User: My target is a RidA family protein from Pseudomonadota, possibly just one domain of it, and my binder is a nanobody.

Target: MSTVVRGGDFLFVRGLTAVDPQSGERVRGTTASETRQILTHLKQLLEAAGSSLERVVKVNVWLHSMLEAPNMNEVYARFFSDPPPARTVCGARLPDGVKVIIECTALA

Starting nanobody: EVQLLESGGGLVQPGGSLRLSCAASGRTIRFNYMAWFRQAPGKERELVSEINRGGIAYYADSVKGRFTISRDNSKNTLYLQMNSLKPEDTAVYYCNAFSGPKGSDLAYWGQGTLVTVSS

What is the site like?

Advisor: All structures and outcomes here are computed, without experimental confirmation. Numbering is sequential along each chain, with no antibody scheme.

The target offers a helical surface, including Arg36, Gln37, Thr40, Lys43, Arg78 and Phe79, beside a loop stretch from Asp20 to Thr30. The nanobody's framework lies against that stretch, while its CDR loops mostly face the helices. The best design so far serves as the template for each candidate.

User: Imagine a candidate that differs from the start only by Asn32→Asp. How does its affinity compare?

Advisor: Predicted affinity is much higher. Asn32, in CDR1, has no steady target contact, whereas aspartate forms a salt bridge with the target's Arg78. The swap adds negative charge at nearly the same size, which likely explains the gain. This becomes the template.

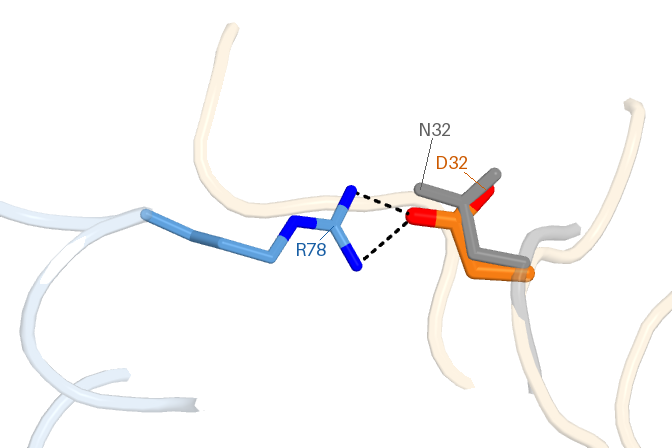
Asn32→Asp beside target Arg78, with the old side chain gray, the new one orange and the target blue. These views use one predicted model apiece and draw its polar contacts as dashes; some don't hold up in repeat predictions, and the text doesn't count them.

User: Would a candidate with Gly100→Ser, Asp105→Thr and Ala107→Tyr beat the template?

Advisor: Most likely, yes: predicted binding improves. These CDR3 positions start with little or no target contact. Now Ser100 hydrogen-bonds to and rests against the target's Arg78, Thr105 meets its Phe79, and Tyr107 lies against its Arg36, Gln37 and Thr40, hydrogen-bonding to Gln37.

The binder's Phe98 also reaches Arg78, while its Pro101 leaves that residue and its Arg45 and Asn96 each lose a hydrogen bond. No single swap can take the credit, and all three carry forward.

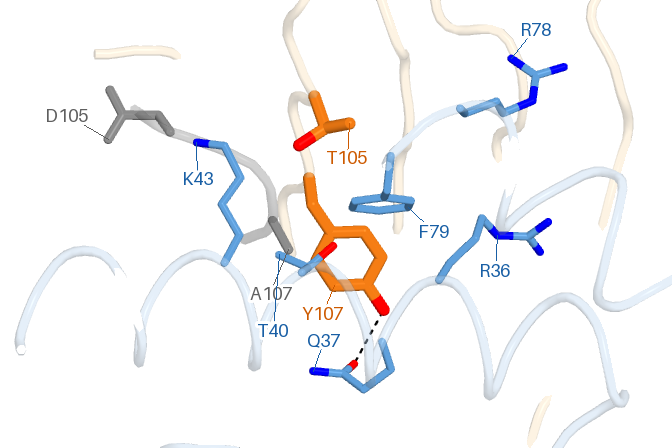
Ala107→Tyr and Asp105→Thr with target Arg36, Gln37, Thr40 and Phe79.

User: I'm deciding whether to order Ser100→Glu. Does it bind better or worse?

Advisor: Much worse, by prediction. An acid near the target's Arg78 sounds attractive, but glutamate gives up serine's contacts and finds no steady partner. The pose shifts, with the binder's Phe98 leaving Arg78 and its Thr105 leaving target Phe79, despite new CDR3 contacts around target Lys43. The longer side chain may not fit, and Ser100 stays.

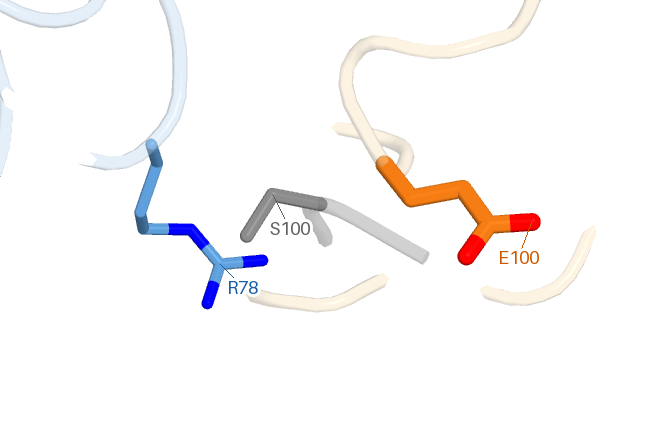
Ser100→Glu near target Arg78.

User: Is binding enhanced by Ser100→Asp, Thr105→Asp and Tyr107→Asp together?

Advisor: No, it is predicted to be greatly diminished. Asp100 and Asp105 hold no steady contact, and Asp107 keeps only the target's Thr40, losing tyrosine's hydrogen bond to Gln37. The basic residues nearby apparently cannot make up for the lost fit, though the blame can't be divided among the swaps. The template stands.

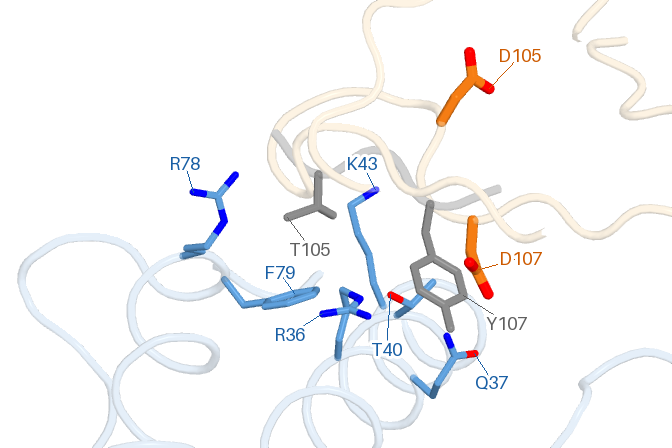
Tyr107→Asp and Thr105→Asp with target Gln37, Thr40, Lys43 and Phe79.

User: How does Arg53→Ser change affinity?

Advisor: It probably leaves it about the same. Neither arginine nor serine at this CDR2 position makes steady contact with the target, so there seems little to gain or lose. The template keeps Arg53.

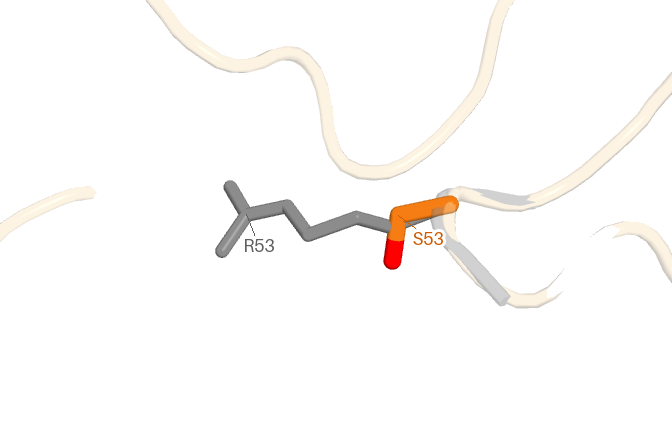
Arg53→Ser, with no target residue close enough to draw.

User: Does Pro101→Val make the nanobody a weaker binder?

Advisor: No, it is predicted to be a stronger one. Neither the template's proline nor the valine steadily touches the target, so contacts don't explain this. Removing proline's backbone constraint might let CDR3 settle better, but that is a guess. Val101 joins the template.

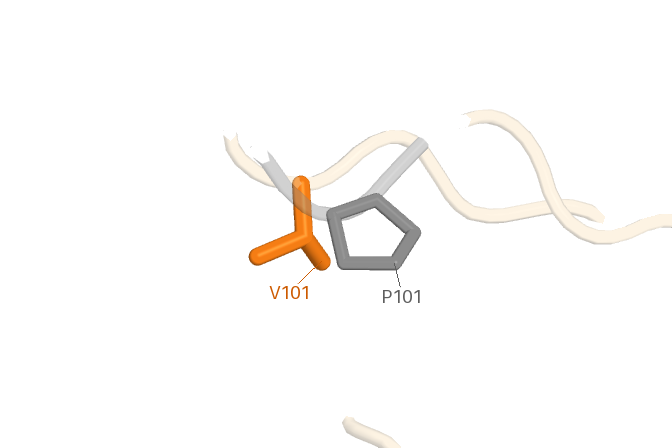
Pro101→Val, with no target residue near enough to show.

User: Suppose the only change is Phe98→Tyr. How does affinity compare?

Advisor: Predicted affinity is much lower. Phe98, in CDR3, nestles against the target's Arg36, Arg78 and Phe79. Tyrosine keeps Arg36 and Phe79 but loses Arg78, as does the binder's Ser100, and Asp32 no longer lies snugly against it. The added hydroxyl seems to disturb the whole cluster, so Phe98 stays.

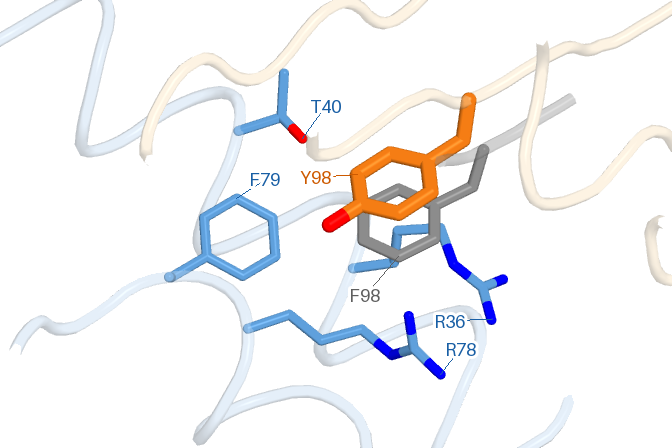
Phe98→Tyr among target Arg36, Thr40, Arg78 and Phe79.

User: If Thr105→Phe were built, would it beat the template?

Advisor: Probably not; it is predicted to fall far short. Threonine touches only the target's Phe79, while phenylalanine also reaches its Lys43, Leu53 and Arg78. Yet the binder's Asp32 and Phe98 lose their packing against Arg78. The ring may gain its contacts at its neighbors' expense, and the swap is dropped.

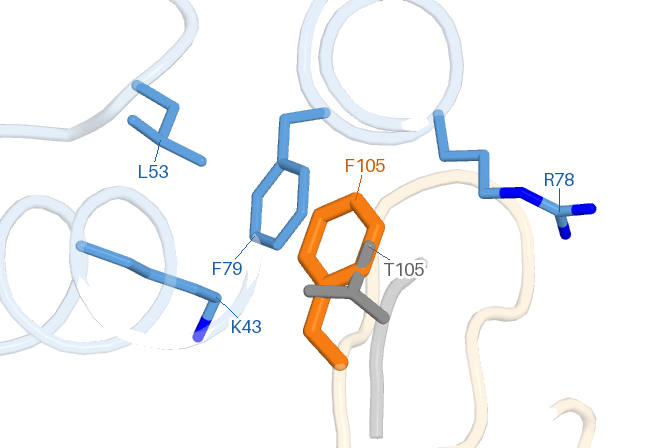
Thr105→Phe with target Lys43, Leu53, Arg78 and Phe79.

User: If I order Ser100→Pro, should I expect better or worse binding?

Advisor: Expect a steep drop. Proline has no hydroxyl to replace serine's hydrogen bond to the target's Arg78, and it makes no steady contact. The binder's Asp32 also sits less closely against that arginine. Proline's rigid backbone may add to the cost, and serine remains.

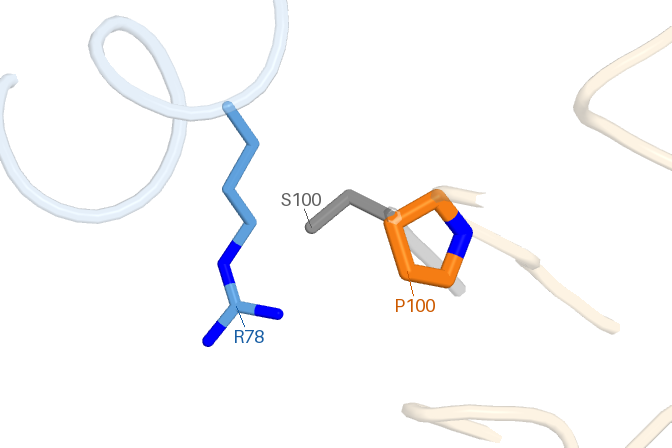
Ser100→Pro near target Arg78.

User: Does Thr105→Leu enhance binding?

Advisor: No, predicted binding is essentially unaltered. Leucine keeps the contact with the target's Phe79 and adds Lys43, while the binder's Leu47 slips from target Thr30. The cluster around target Arg78 survives, perhaps because leucine is less bulky than an aromatic ring. With no gain, Thr105 stays.

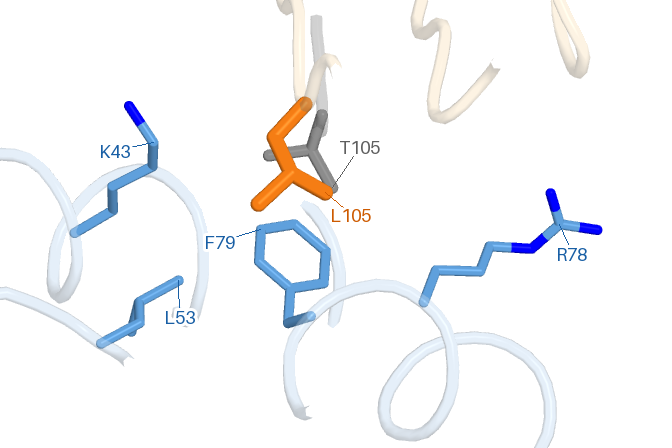
Thr105→Leu with target Lys43, Leu53, Arg78 and Phe79.

User: What do Asp32→Lys, Tyr33→Trp and Tyr58→Gln together do to affinity?

Advisor: They probably lower it sharply, and no reliable binding arrangement emerges. In the template, Asp32 pairs with the target's Arg78, Tyr33 in CDR1 leans on its Arg36, and Tyr58 in CDR2 touches its Thr30. Lysine facing arginine could be repulsive, but these swaps aren't separated. None is kept.

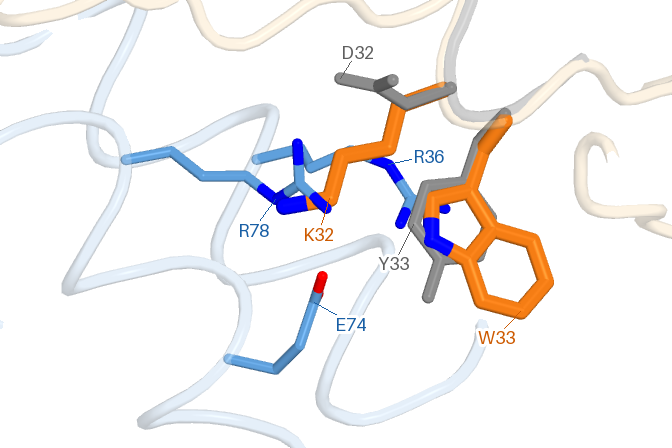
Tyr33→Trp and Asp32→Lys laid onto the template's pose, with target Arg36, Glu74 and Arg78.

User: Does Thr105→Trp weaken binding?

Advisor: Yes, greatly, according to the prediction. Tryptophan trades the target's Phe79 for Lys43. The binder's Asp32 and Phe98 stop packing against target Arg78, just as with phenylalanine, and its Leu47 leaves target Thr30. Large rings seem to crowd this spot, so the template keeps threonine.

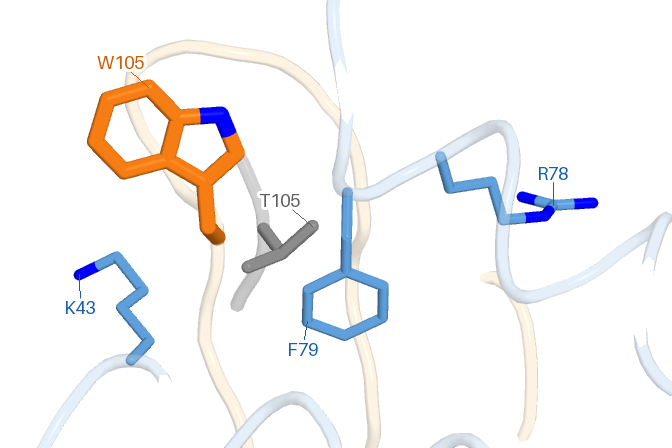
Thr105→Trp with target Lys43, Arg78 and Phe79.

User: Imagine Ser100→Glu again, now that the template has Val101. How does affinity compare?

Advisor: Predicted affinity is again much lower. This time glutamate rests against the target's Arg78, but without serine's hydrogen bond or a salt bridge. The binder's Asp32 loses its close fit with Arg78, and its Trp109 leaves target Val27. New contacts from Thr105 to target Thr40 and Lys43 apparently don't compensate, and Ser100 stays.

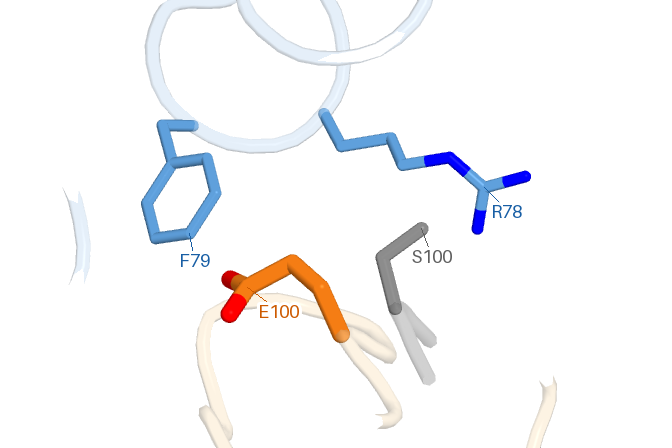
Ser100→Glu with target Arg78 and Phe79.

User: Would an Glu50→Arg candidate outdo the template?

Advisor: Probably not; it is predicted to fall far behind, with no dependable placement on the target. Glu50, in CDR2, forms a salt bridge with the target's Arg36. Arginine would remove that pairing and bring two positive charges together, a plausible cause. Glu50 is retained.

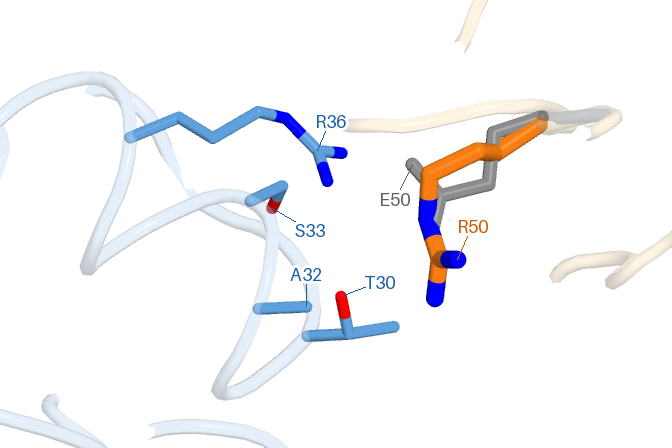
Glu50→Arg laid onto the template's pose, with target Thr30, Ser33 and Arg36.

User: I'm considering ordering Ser100→Leu. Better or worse?

Advisor: Much worse; predicted binding drops. Leucine touches the target's Arg78 and Phe79, but cannot supply serine's hydrogen bond, and the binder's Asp32 and Phe98 lose their snug fit against Arg78. Along with glutamate and proline, this suggests the position needs a small hydrogen-bonding side chain. The template is unchanged.

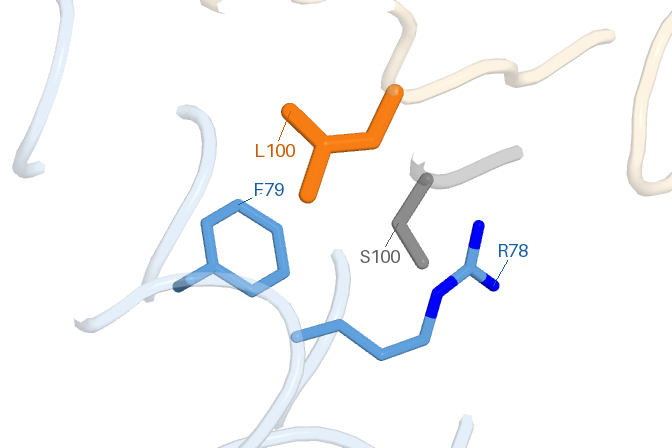
Ser100→Leu with target Arg78 and Phe79.

User: Is binding enhanced by Tyr107→Asn?

Advisor: No, it is predicted to be diminished. Asparagine hydrogen-bonds to the target's Gln37 and Thr40, but loses the ring's packing on Gln37. Although the binder's Arg45 and Asn96 regain hydrogen bonds, its Ser100 loses the one to target Arg78. Tyrosine's broad surface may help hold CDR3 in place, and it stays.

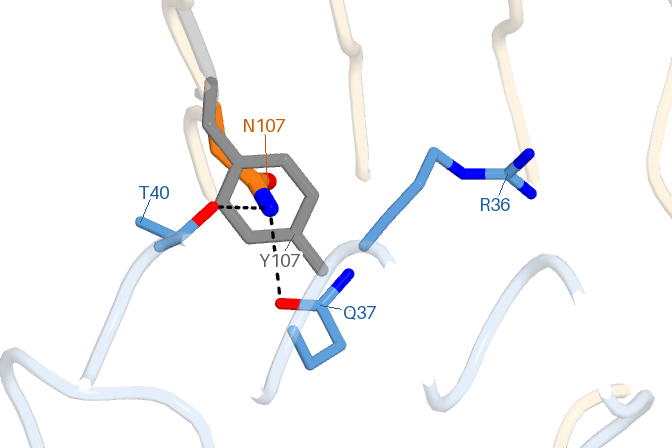
Tyr107→Asn with target Arg36, Gln37 and Thr40.

User: How does Glu50→His affect affinity?

Advisor: It probably lowers it greatly, and the complex can't be modelled with confidence. Histidine is mostly neutral and cannot replace the salt bridge to the target's Arg36. So losing the acid seems damaging even without adding a full positive charge. Glu50 remains.

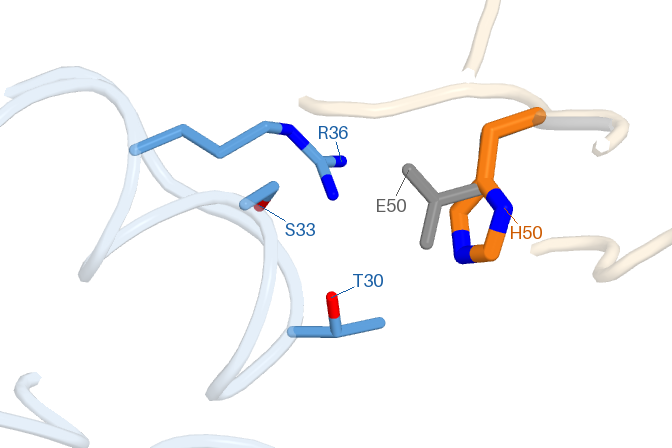
Glu50→His laid onto the template's pose, with target Thr30, Ser33 and Arg36.

User: Do Asp32→Ser, Tyr33→Leu and Phe98→Arg together make a weaker binder?

Advisor: Yes, a far weaker one by prediction, with no trustworthy pose. The candidate removes the acid paired with the target's Arg78 and both rings lying on its Arg36, and puts a positive charge near those arginines. Any of these could contribute, and none carries forward.

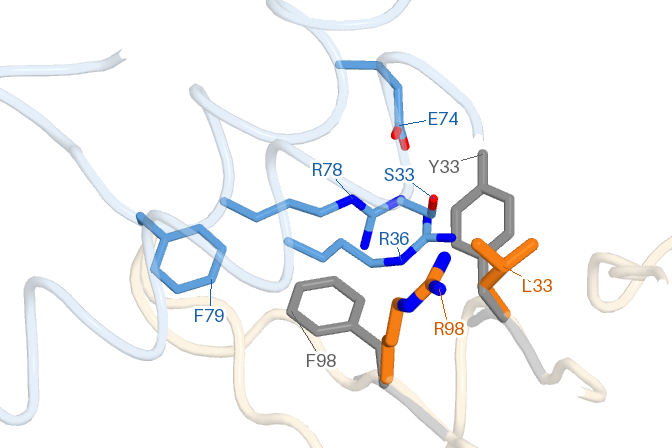
Phe98→Arg and Tyr33→Leu laid onto the template's pose, with target Arg36, Arg78 and Phe79.

User: Picture a candidate with Ile29→Phe, Tyr33→Leu and Tyr107→Gln. How does its affinity compare?

Advisor: Predicted affinity is much lower. Position 29, in CDR1, has no steady contact either way, and Leu33 still touches the target's Arg36. Gln107 keeps the hydrogen bond to target Gln37 but no longer lies against Gln37 or Thr40. The binder's Asp32 and Phe98 also lose packing with target Arg78. Reduced packing is a plausible cause, though no single swap can be blamed, and the template stands.

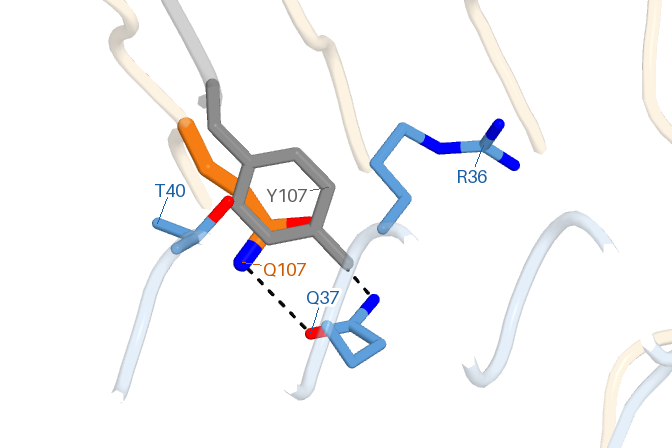
Tyr107→Gln with target Arg36, Gln37 and Thr40.

User: Which design comes out best overall?

Advisor: The template carrying Asn32→Asp, Gly100→Ser, Pro101→Val, Asp105→Thr and Ala107→Tyr. It is predicted to bind far better than the start, with a confidently modelled interface.

Final nanobody: EVQLLESGGGLVQPGGSLRLSCAASGRTIRFDYMAWFRQAPGKERELVSEINRGGIAYYADSVKGRFTISRDNSKNTLYLQMNSLKPEDTAVYYCNAFSSVKGSTLYYWGQGTLVTVSS

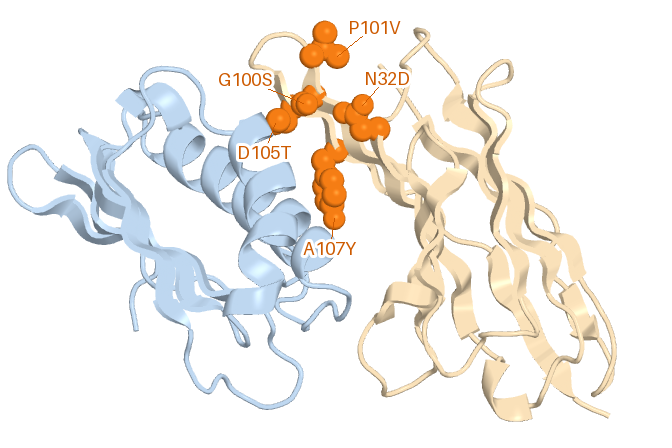
The final complex, with the target pale blue, the binder pale orange and the side chains that differ from the start as orange spheres.

User: So what does this target want from a binder?

Advisor: The predictions favor precise partners for two target arginines. Arg36 pairs with the binder's acidic Glu50 and lies against its Tyr33 and Phe98. Arg78 takes a salt bridge from the binder's Asp32, a hydrogen bond from the small Ser100, and packing from Phe98, whose ring does better without a hydroxyl.

Elsewhere in CDR3, they favor a modest side chain at 105, threonine or leucine, against target Phe79, and tyrosine at 107 to both cover and hydrogen-bond to target Gln37. Valine beats proline at 101 for reasons the contacts don't reveal. The binder's framework, including Phe37, Gln39, Glu44, Arg45, Leu47 and Trp109, holds the target's loop from Glu25 to Thr30, though no swap tests those positions.

The predictions argue against removing the acids at 32 and 50, scattering extra acids through CDR3, replacing Ser100, or placing large rings at 105. Above all, they disfavor new contacts that come at the cost of the cluster around the target's Arg78.